Biochemist: The surface this nanobody covers spans helices, strands and loops of a bacterial DUF5329 domain-containing protein.

Target: MAPLFRAAFLWVLLTSPFPVAARHLAPVEEIEHLLVYIEQSGCAFIRNGREHSAAEARAHIEKKYSHVRDRVETAEEWIEYAAARSSLSGRPYRVLCNSAEMSSADWLRAELEKFRSE

Starting binder, numbered sequentially rather than by an antibody scheme: QVQLQESGGGLVQPGGSLRLSCAASGRTDGPADMGWFRQAPGKGREFVASIEAIDGKKDYTDSVKGRFTISRDNAKNTMYLQMNNLKPEDTATYYCARYDYRYGLNPSRRDLHWGQGTQVTVSS

Folding the sequences together gives this model.
């Protein structure tokens, strides 16, 4: 019976593979990176049809985050819960950089993927 | 659980006014975004107005700007929609909606709490 216990133990270790392609940073570090990315972007941010500065956008997103912090476990959740859209209307937040406009959520997800690959 | 009850709907002529109320009861002690949606016969439910808990900022769909005003009285747990200069196109069932930041679901799915609706009819 000893070989079965040893094989099961080794199998459990082998089923917990290292995620070599993805570095897992604490969600706080990833979120802080994204907040800095917003603030230093030089972009305009559009929320509910109104343009806001990068500093105003960071402040608003931080305020939303303060209300959901205990339920946010990942940077992806932070983007969805605090940075992606108006809670009621569902209108996506937009970013305008050098005349290019895109959803703020997609813009942040691209930076998150880039940050994790470095 | 939160429960939302709308009132103040009715029949009104074009150019008239109505004030809708949405009384919230139950779990209402956290910050919440609130708003109004409407659904005309044969159409989907569409956004009308909202007020954010974070900063009190208001948002309106374009067709009601300058005619509708959203407000809230936190002491009474009640939200209002003042509707002025009503048009036949405003005819719909109006629904109160609430997103509770502390107890709410994923906002990207727009998991809102809904009232039962109140009918607004603007005769042509």
């Amino acid at each position: 019976m000893a070989p079965l216990f040893r094989a099961a133990f080794l199998w459990v270790l082998l089923t917990s593979p290292f995620p070599v392609a993805a570095r897992h940073l604490a969600p706080v570090e990833e979120i802080e990176h994204l907040l800095v990315y917003i603030e230093q972007s030089g972009c305009a941010f559009i929320r509910n049809g109104r343009e806001h500065s990068a500093a105003e956008a960071r402040a608003h997103i931080e305020k939303k985050y303060s209300h959901v912090r205990d339920r946010v476990e990942t940077a992806e959740e932070w983007i969805e819960y605090a940075a992606a859209r108006s809670s009621l209307s569902g209108r996506p937040y937009r970013v305008l950089c050098n005349s290019a406009e895109m959803s703020s959520a997609d813009w942040l997800r691209a930076e998150l993927e880039k940050f994790r690959s470095e | 659980q939160v429960q939302l009850q709308e009132s103040g709907g009715g029949l009104v002529q074009p150019g008239g006014s109505l004030r809708l109320s949405c009384a919230a009861s139950g779990r209402t002690d956290g910050p919440a975004d609130m708003g109004w949606f409407r659904q005309a016969p044969g159409k989907g439910r569409e956004f009308v107005a909202s007020i954010e808990a974070i900063d009190g900022k208001k948002d309106y769909t374009d067709s009601v700007k300058g005619r509708f005003t959203i407000s809230r009285d936190n002491a009474k747990n009640t939200m209002y929609l003042q509707m002025n200069n009503l048009k036949p196109e405003d005819t719909a069932t109006y629904y109160c909606a609430r997103y509770d930041y502390r107890y709410g679901l994923n906002p990207s799915r727009r998991d809102l709490h809904w009232g039962q609706g109140t009918q607004v009819t603007v005769s042509s």

Structural biologist: The binder's CDR2 meets basic target residues, including R47 and R91. CDR3 lies along target K64, H67, R71 and Y81, and several side chains surround target L88. All structures and binding outcomes here are computed, not measured.

Biochemist: What do binder replacements Y99H and N106P do to binding?

Structural biologist: They weaken predicted binding. In CDR3, H99 still touches target S87, but residue 106 shifts from target Y81 to E80. Hydrogen bonds to target R71 and E80 disappear, possibly the cost of reshaping the loop.

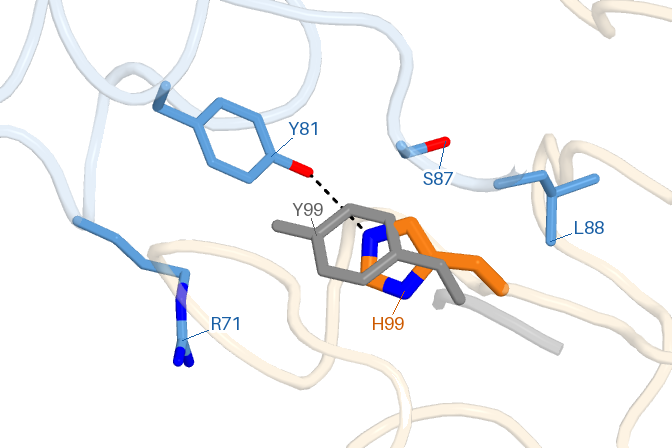
Y99H near target S87 and L88, with the old side chain gray, the new orange and target residues blue. Each close-up shows one of several predicted models, with close polar atoms joined by dashes; some don't hold up in repeat predictions, and the text doesn't count them.

Biochemist: Would you expect E52Y, D59Q, Y101E and N106K together to bind less well than the running best?

Structural biologist: Yes, far weaker binding is expected, with no reliable placement. Removing CDR2's salt bridges to target R47 and R91, along with Y101's ring against the target helix, could each contribute.

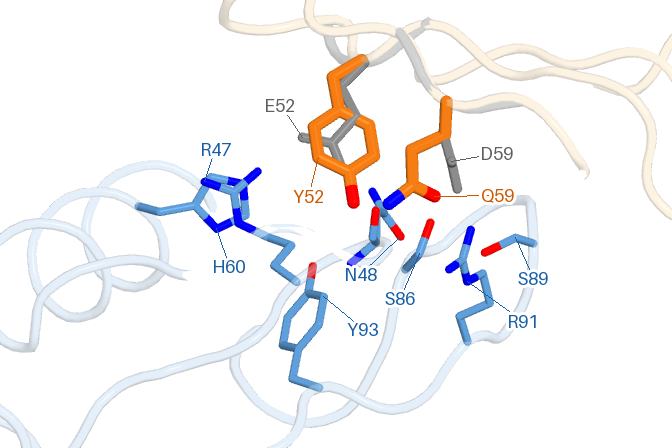
E52Y and D59Q overlaid on the earlier pose, near target R47, H60 and R91.

Biochemist: Assess whether S50W with D59Q damages binding.

Structural biologist: It does, severely, in the prediction, and the pose becomes uncertain. Tryptophan may crowd target L88 where CDR2's small serine fits, and neutral glutamine cannot keep the salt bridge to target R91.

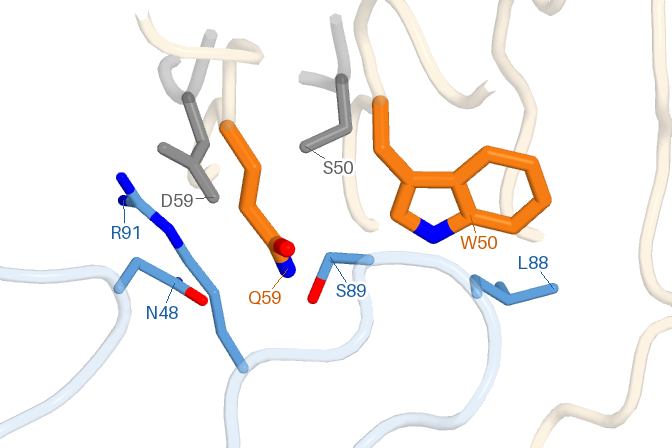
D59Q and S50W near target N48, L88 and R91.

Biochemist: Is binding increased, decreased or unchanged by G35K with P107A?

Structural biologist: Sharply decreased, as modelled, without a dependable pose. CDR1's G35 grazes target L88 and may leave no room for lysine, while alanine removes the proline ring that meets target Y81.

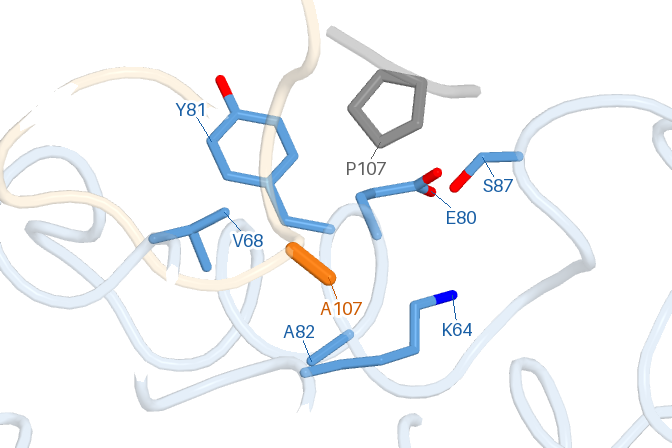
P107A overlaid on the earlier pose, near target E80 and Y81.

Biochemist: I'm considering ordering G35Q with Y101F. Is it better or worse than the running best?

Structural biologist: Much worse, by prediction, and again unreliably docked. Phenylalanine keeps the ring that lies against target K64 and H67, so I suspect the added bulk at 35.

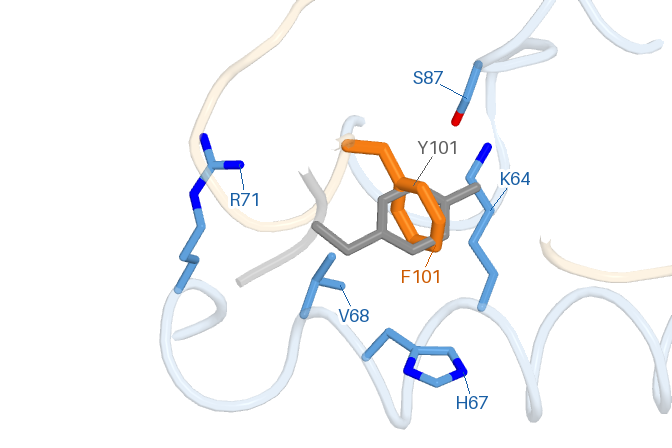
Y101F near target K64, H67 and R71.

Biochemist: Do Y103S, N106P, P107G and S108T undermine what the running best does well?

Structural biologist: No, predicted binding improves, and all four carry forward. P106 rests against target V68 as well as Y81, while S103, G107 and T108 only brush the target, giving up the hydrogen bond to E80. Moving the proline and adding flexible glycine may reseat CDR3, but no single replacement can take the credit.

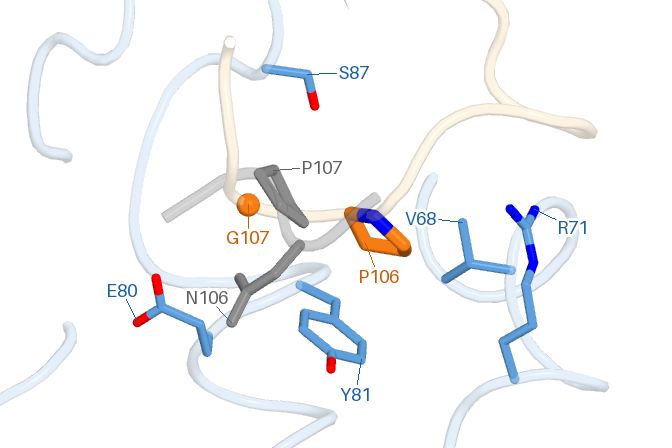
P107G and N106P near target V68, E80 and Y81.

Biochemist: What do K58T and Y99H do?

Structural biologist: They strengthen modelled binding, and both stay. K58 only grazes target R50 in the running best, whereas T58 hydrogen-bonds to it through backbone and side chain, and removes a positive charge near an arginine. H99 keeps target S87 but leaves L88. Y99H also appears in an earlier variant predicted to be weaker, so its own contribution is unclear.

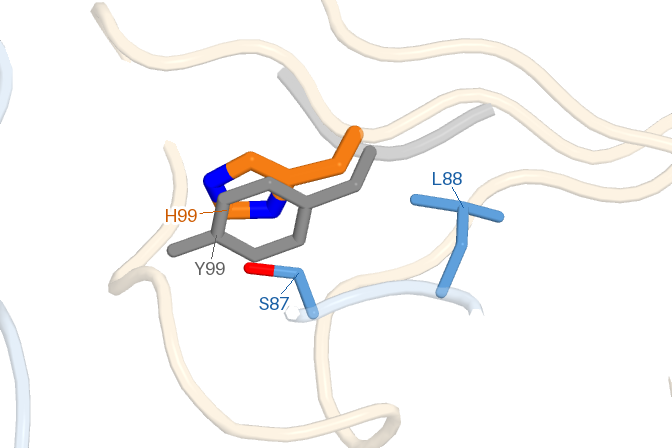
Y99H near target S87 and L88.

Biochemist: Is the variant with M34I and E52D expected to bind less well than the running best?

Structural biologist: No, better binding is predicted, and this becomes the running best. CDR1 residue 34 only skims target L88 either way. D52 loses the salt bridge to target R47 but keeps the hydrogen bond to H60. Binder D55, K57 and L105 gain packing, so the shorter acid may let the binder settle closer.

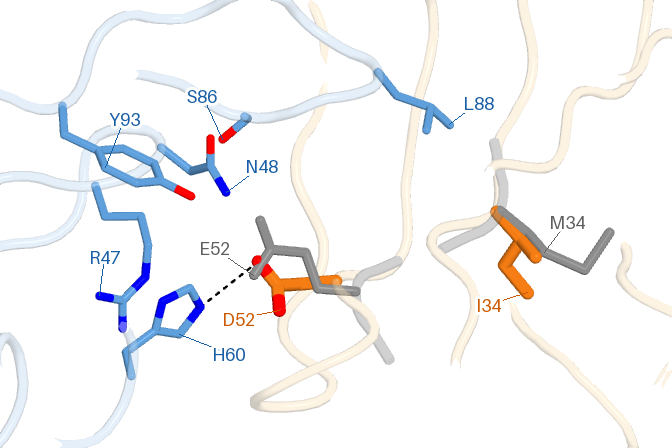
E52D and M34I near target R47, H60 and L88.

Biochemist: Does S50E with D59E damage binding?

Structural biologist: Yes, predicted binding suffers. E50 adds hydrogen bonds to target N48 and S86, and E59 keeps the R91 salt bridge, so the contacts don't explain it. Burying a charge beside target L88 is one possible cost.

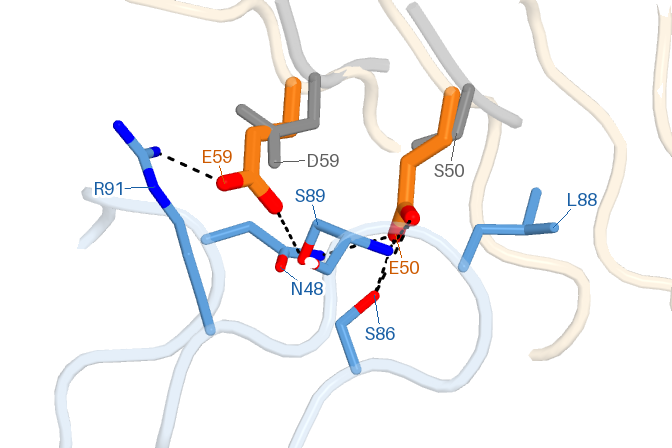
D59E and S50E near target N48, S86, L88 and R91.

Biochemist: How would you classify binding with D33S and P106I?

Structural biologist: Decreased, computationally. CDR1 residue 33 still meets target L88. I106 keeps target V68 and Y81 but loses K64, and neighboring L105 leaves R71 and Y81. Proline may shape the loop in a way isoleucine cannot.

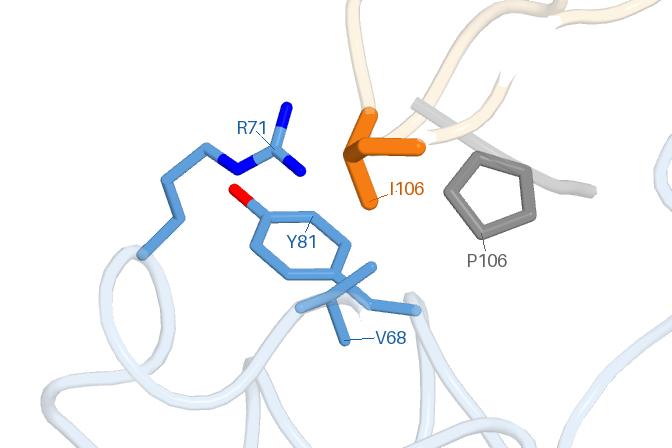
P106I near target V68, R71 and Y81, with the old binder overlaid on the new pose.

Biochemist: Would ordering G35D, S103N, G104V and L105I together get me a better or worse binder?

Structural biologist: A far worse one is predicted, with no trustworthy pose. Position 35 again gains a side chain. Branched residues could also distort CDR3 where G104's backbone bonds to target R71 and L105 lies against R71 and Y81.

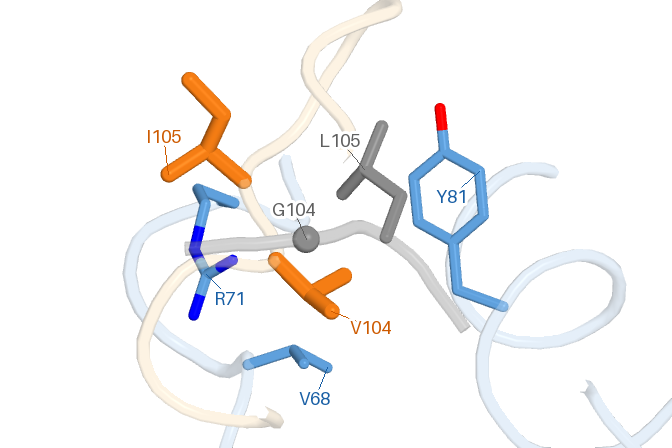
G104V and L105I overlaid on the earlier pose, near target V68, R71 and Y81.

Biochemist: Does D33E with I54Y undermine the running best?

Structural biologist: Yes, predicted binding falls steeply. Yet E33 adds hydrogen bonds to the target backbone at S87 and L88, and Y54 adds one to H67. Binder D55 loses target H60 and Y101 loses H67, hinting that larger residues displace their neighbors, though that hardly explains so large a drop.

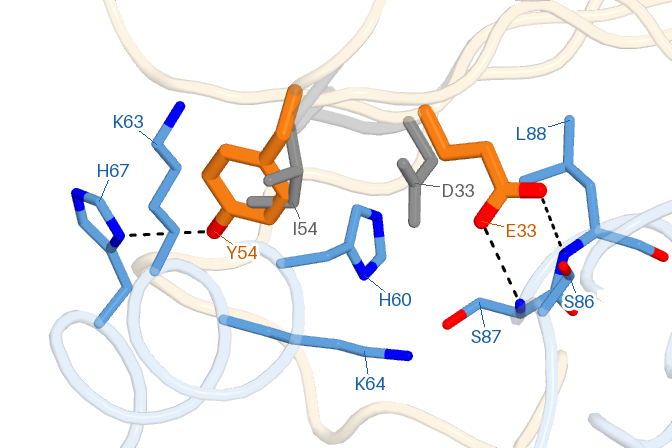
I54Y and D33E near target H60, H67, S87 and L88.

Biochemist: What happens with D33E, Y101F, R102Y and R109K?

Structural biologist: Modelled binding weakens greatly. E33 again reaches the backbone of target S87, and Y102 keeps its backbone bond to R71, but F101 loses its own. K109 drops both hydrogen bonds to the target backbone at L88 and S89, perhaps because lysine lacks arginine's broad, forked donor group.

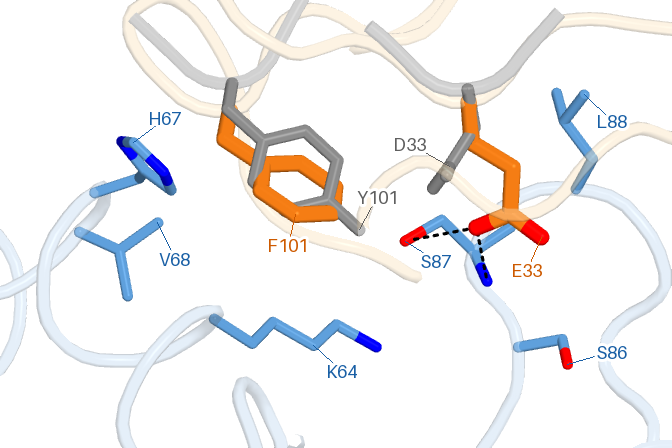
Y101F and D33E near target K64, H67, S87 and L88.

Biochemist: Should I expect I54G with D59N to bind less well?

Structural biologist: Yes, weaker binding is expected. I54 lies across target H60, K63 and K64, whereas glycine merely brushes K63. N59 hydrogen-bonds to target N48 but forfeits the R91 salt bridge. CDR2 probably misses both the packing and the charge.

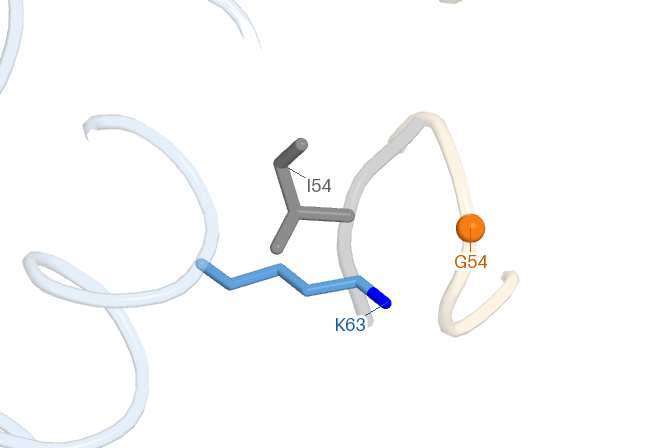
I54G near target K63, with the old binder overlaid on the new pose.

Biochemist: Assess whether S50W with G107Y harms binding.

Structural biologist: It does, badly, in a prediction with no settled pose. Both put large rings in small spaces, probably crowding target L88 and the spot where G107's backbone bonds to target R85 and S87.

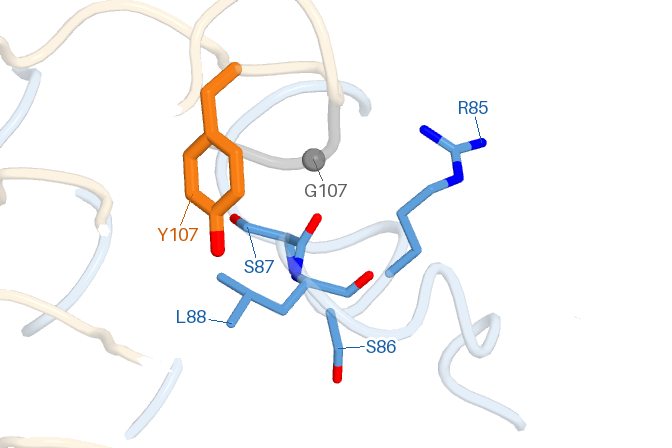
G107Y overlaid on the earlier pose, near target R85, S87 and L88.

Biochemist: Classify the effect of D52R with T58Q.

Structural biologist: Predicted binding is greatly decreased, and placement is unreliable. Arginine replaces the acid bonded to target H60 and brings positive charge near R47, so repulsion is plausible. Q58 might also disturb the backbone bond to target R50.

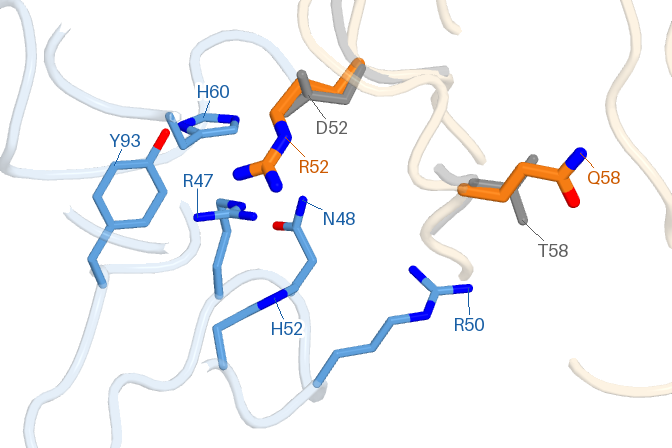
D52R and T58Q overlaid on the earlier pose, near target R47, R50 and H60.

Biochemist: And if I order P106S with L112Y, is it better or worse?

Structural biologist: Neither; it's predicted to be about the same, so the running best stands. S106 trades packing on target V68 and Y81 for a hydrogen bond to K64 and contact with R85 and S87. CDR3's Y112 keeps target L88 and adds bonds to the backbone there, while Y101 loses its bond to R71. Gains and losses may cancel.

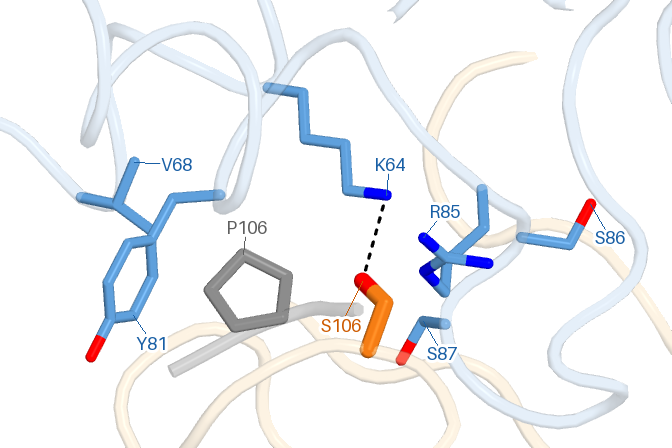
P106S near target K64, V68, Y81 and S87.

Biochemist: Do D33N, I54V, D55G and D59G undermine the running best?

Structural biologist: Yes, predicted binding drops drastically, leaving no credible pose. Three acids vanish, including the partners of target R47 and R91, and residue 54 shrinks. Lost charge pairing is a likely contributor.

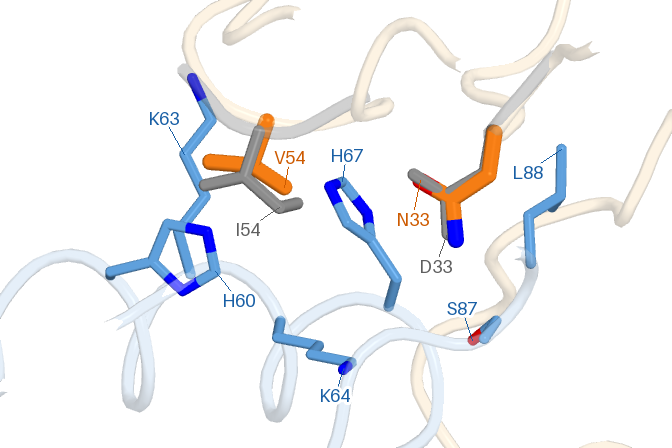
I54V and D33N overlaid on the earlier pose, near target H60, K64 and L88.

Biochemist: Which design is best overall?

Structural biologist: The one carrying M34I, E52D, K58T, Y99H, Y103S, N106P, P107G and S108T. It has a confidently modelled interface and far better predicted binding than the start.

Final binder: QVQLQESGGGLVQPGGSLRLSCAASGRTDGPADIGWFRQAPGKGREFVASIDAIDGKTDYTDSVKGRFTISRDNAKNTMYLQMNNLKPEDTATYYCARHDYRSGLPGTRRDLHWGQGTQVTVSS

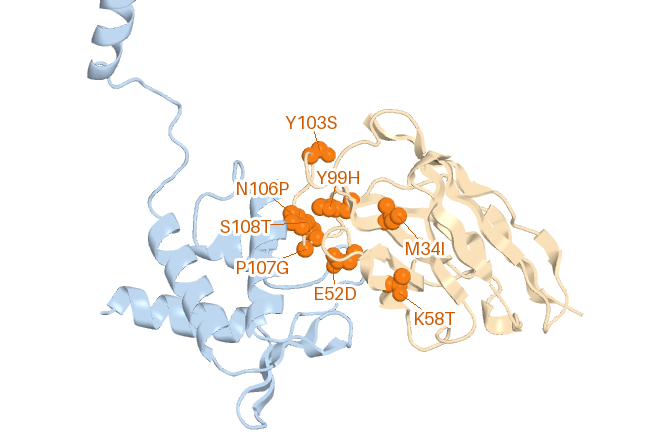
The final complex, with the target pale blue, the binder pale orange and changed side chains as orange spheres.

Biochemist: What does this target want from a binder?

Structural biologist: Replacements come in groups, so individual preferences are inferences. In CDR2, the predictions favor short acids: D52 at target H60, D55 at R47 and D59 at R91. They also favor a medium hydrophobic residue at 54 against the target helix, and threonine at 58 beside R50.

Around target L88, they favor nonpolar packing from binder F37, F47 and L112, with small residues at 35 and 50. In CDR3, they favor Y101 against the helix, backbone bonds to target R71 from 101, 102 and 104, L105 and P106 over Y81, glycine at 107 and arginine at 109. Serine at 106 is tolerated alongside tyrosine at 112.

The predictions disfavor bulk at 35, 50 or 107, glutamate at 33, and removing or reversing CDR2's negative charge. Extra hydrogen bonds alone do not ensure better predicted binding.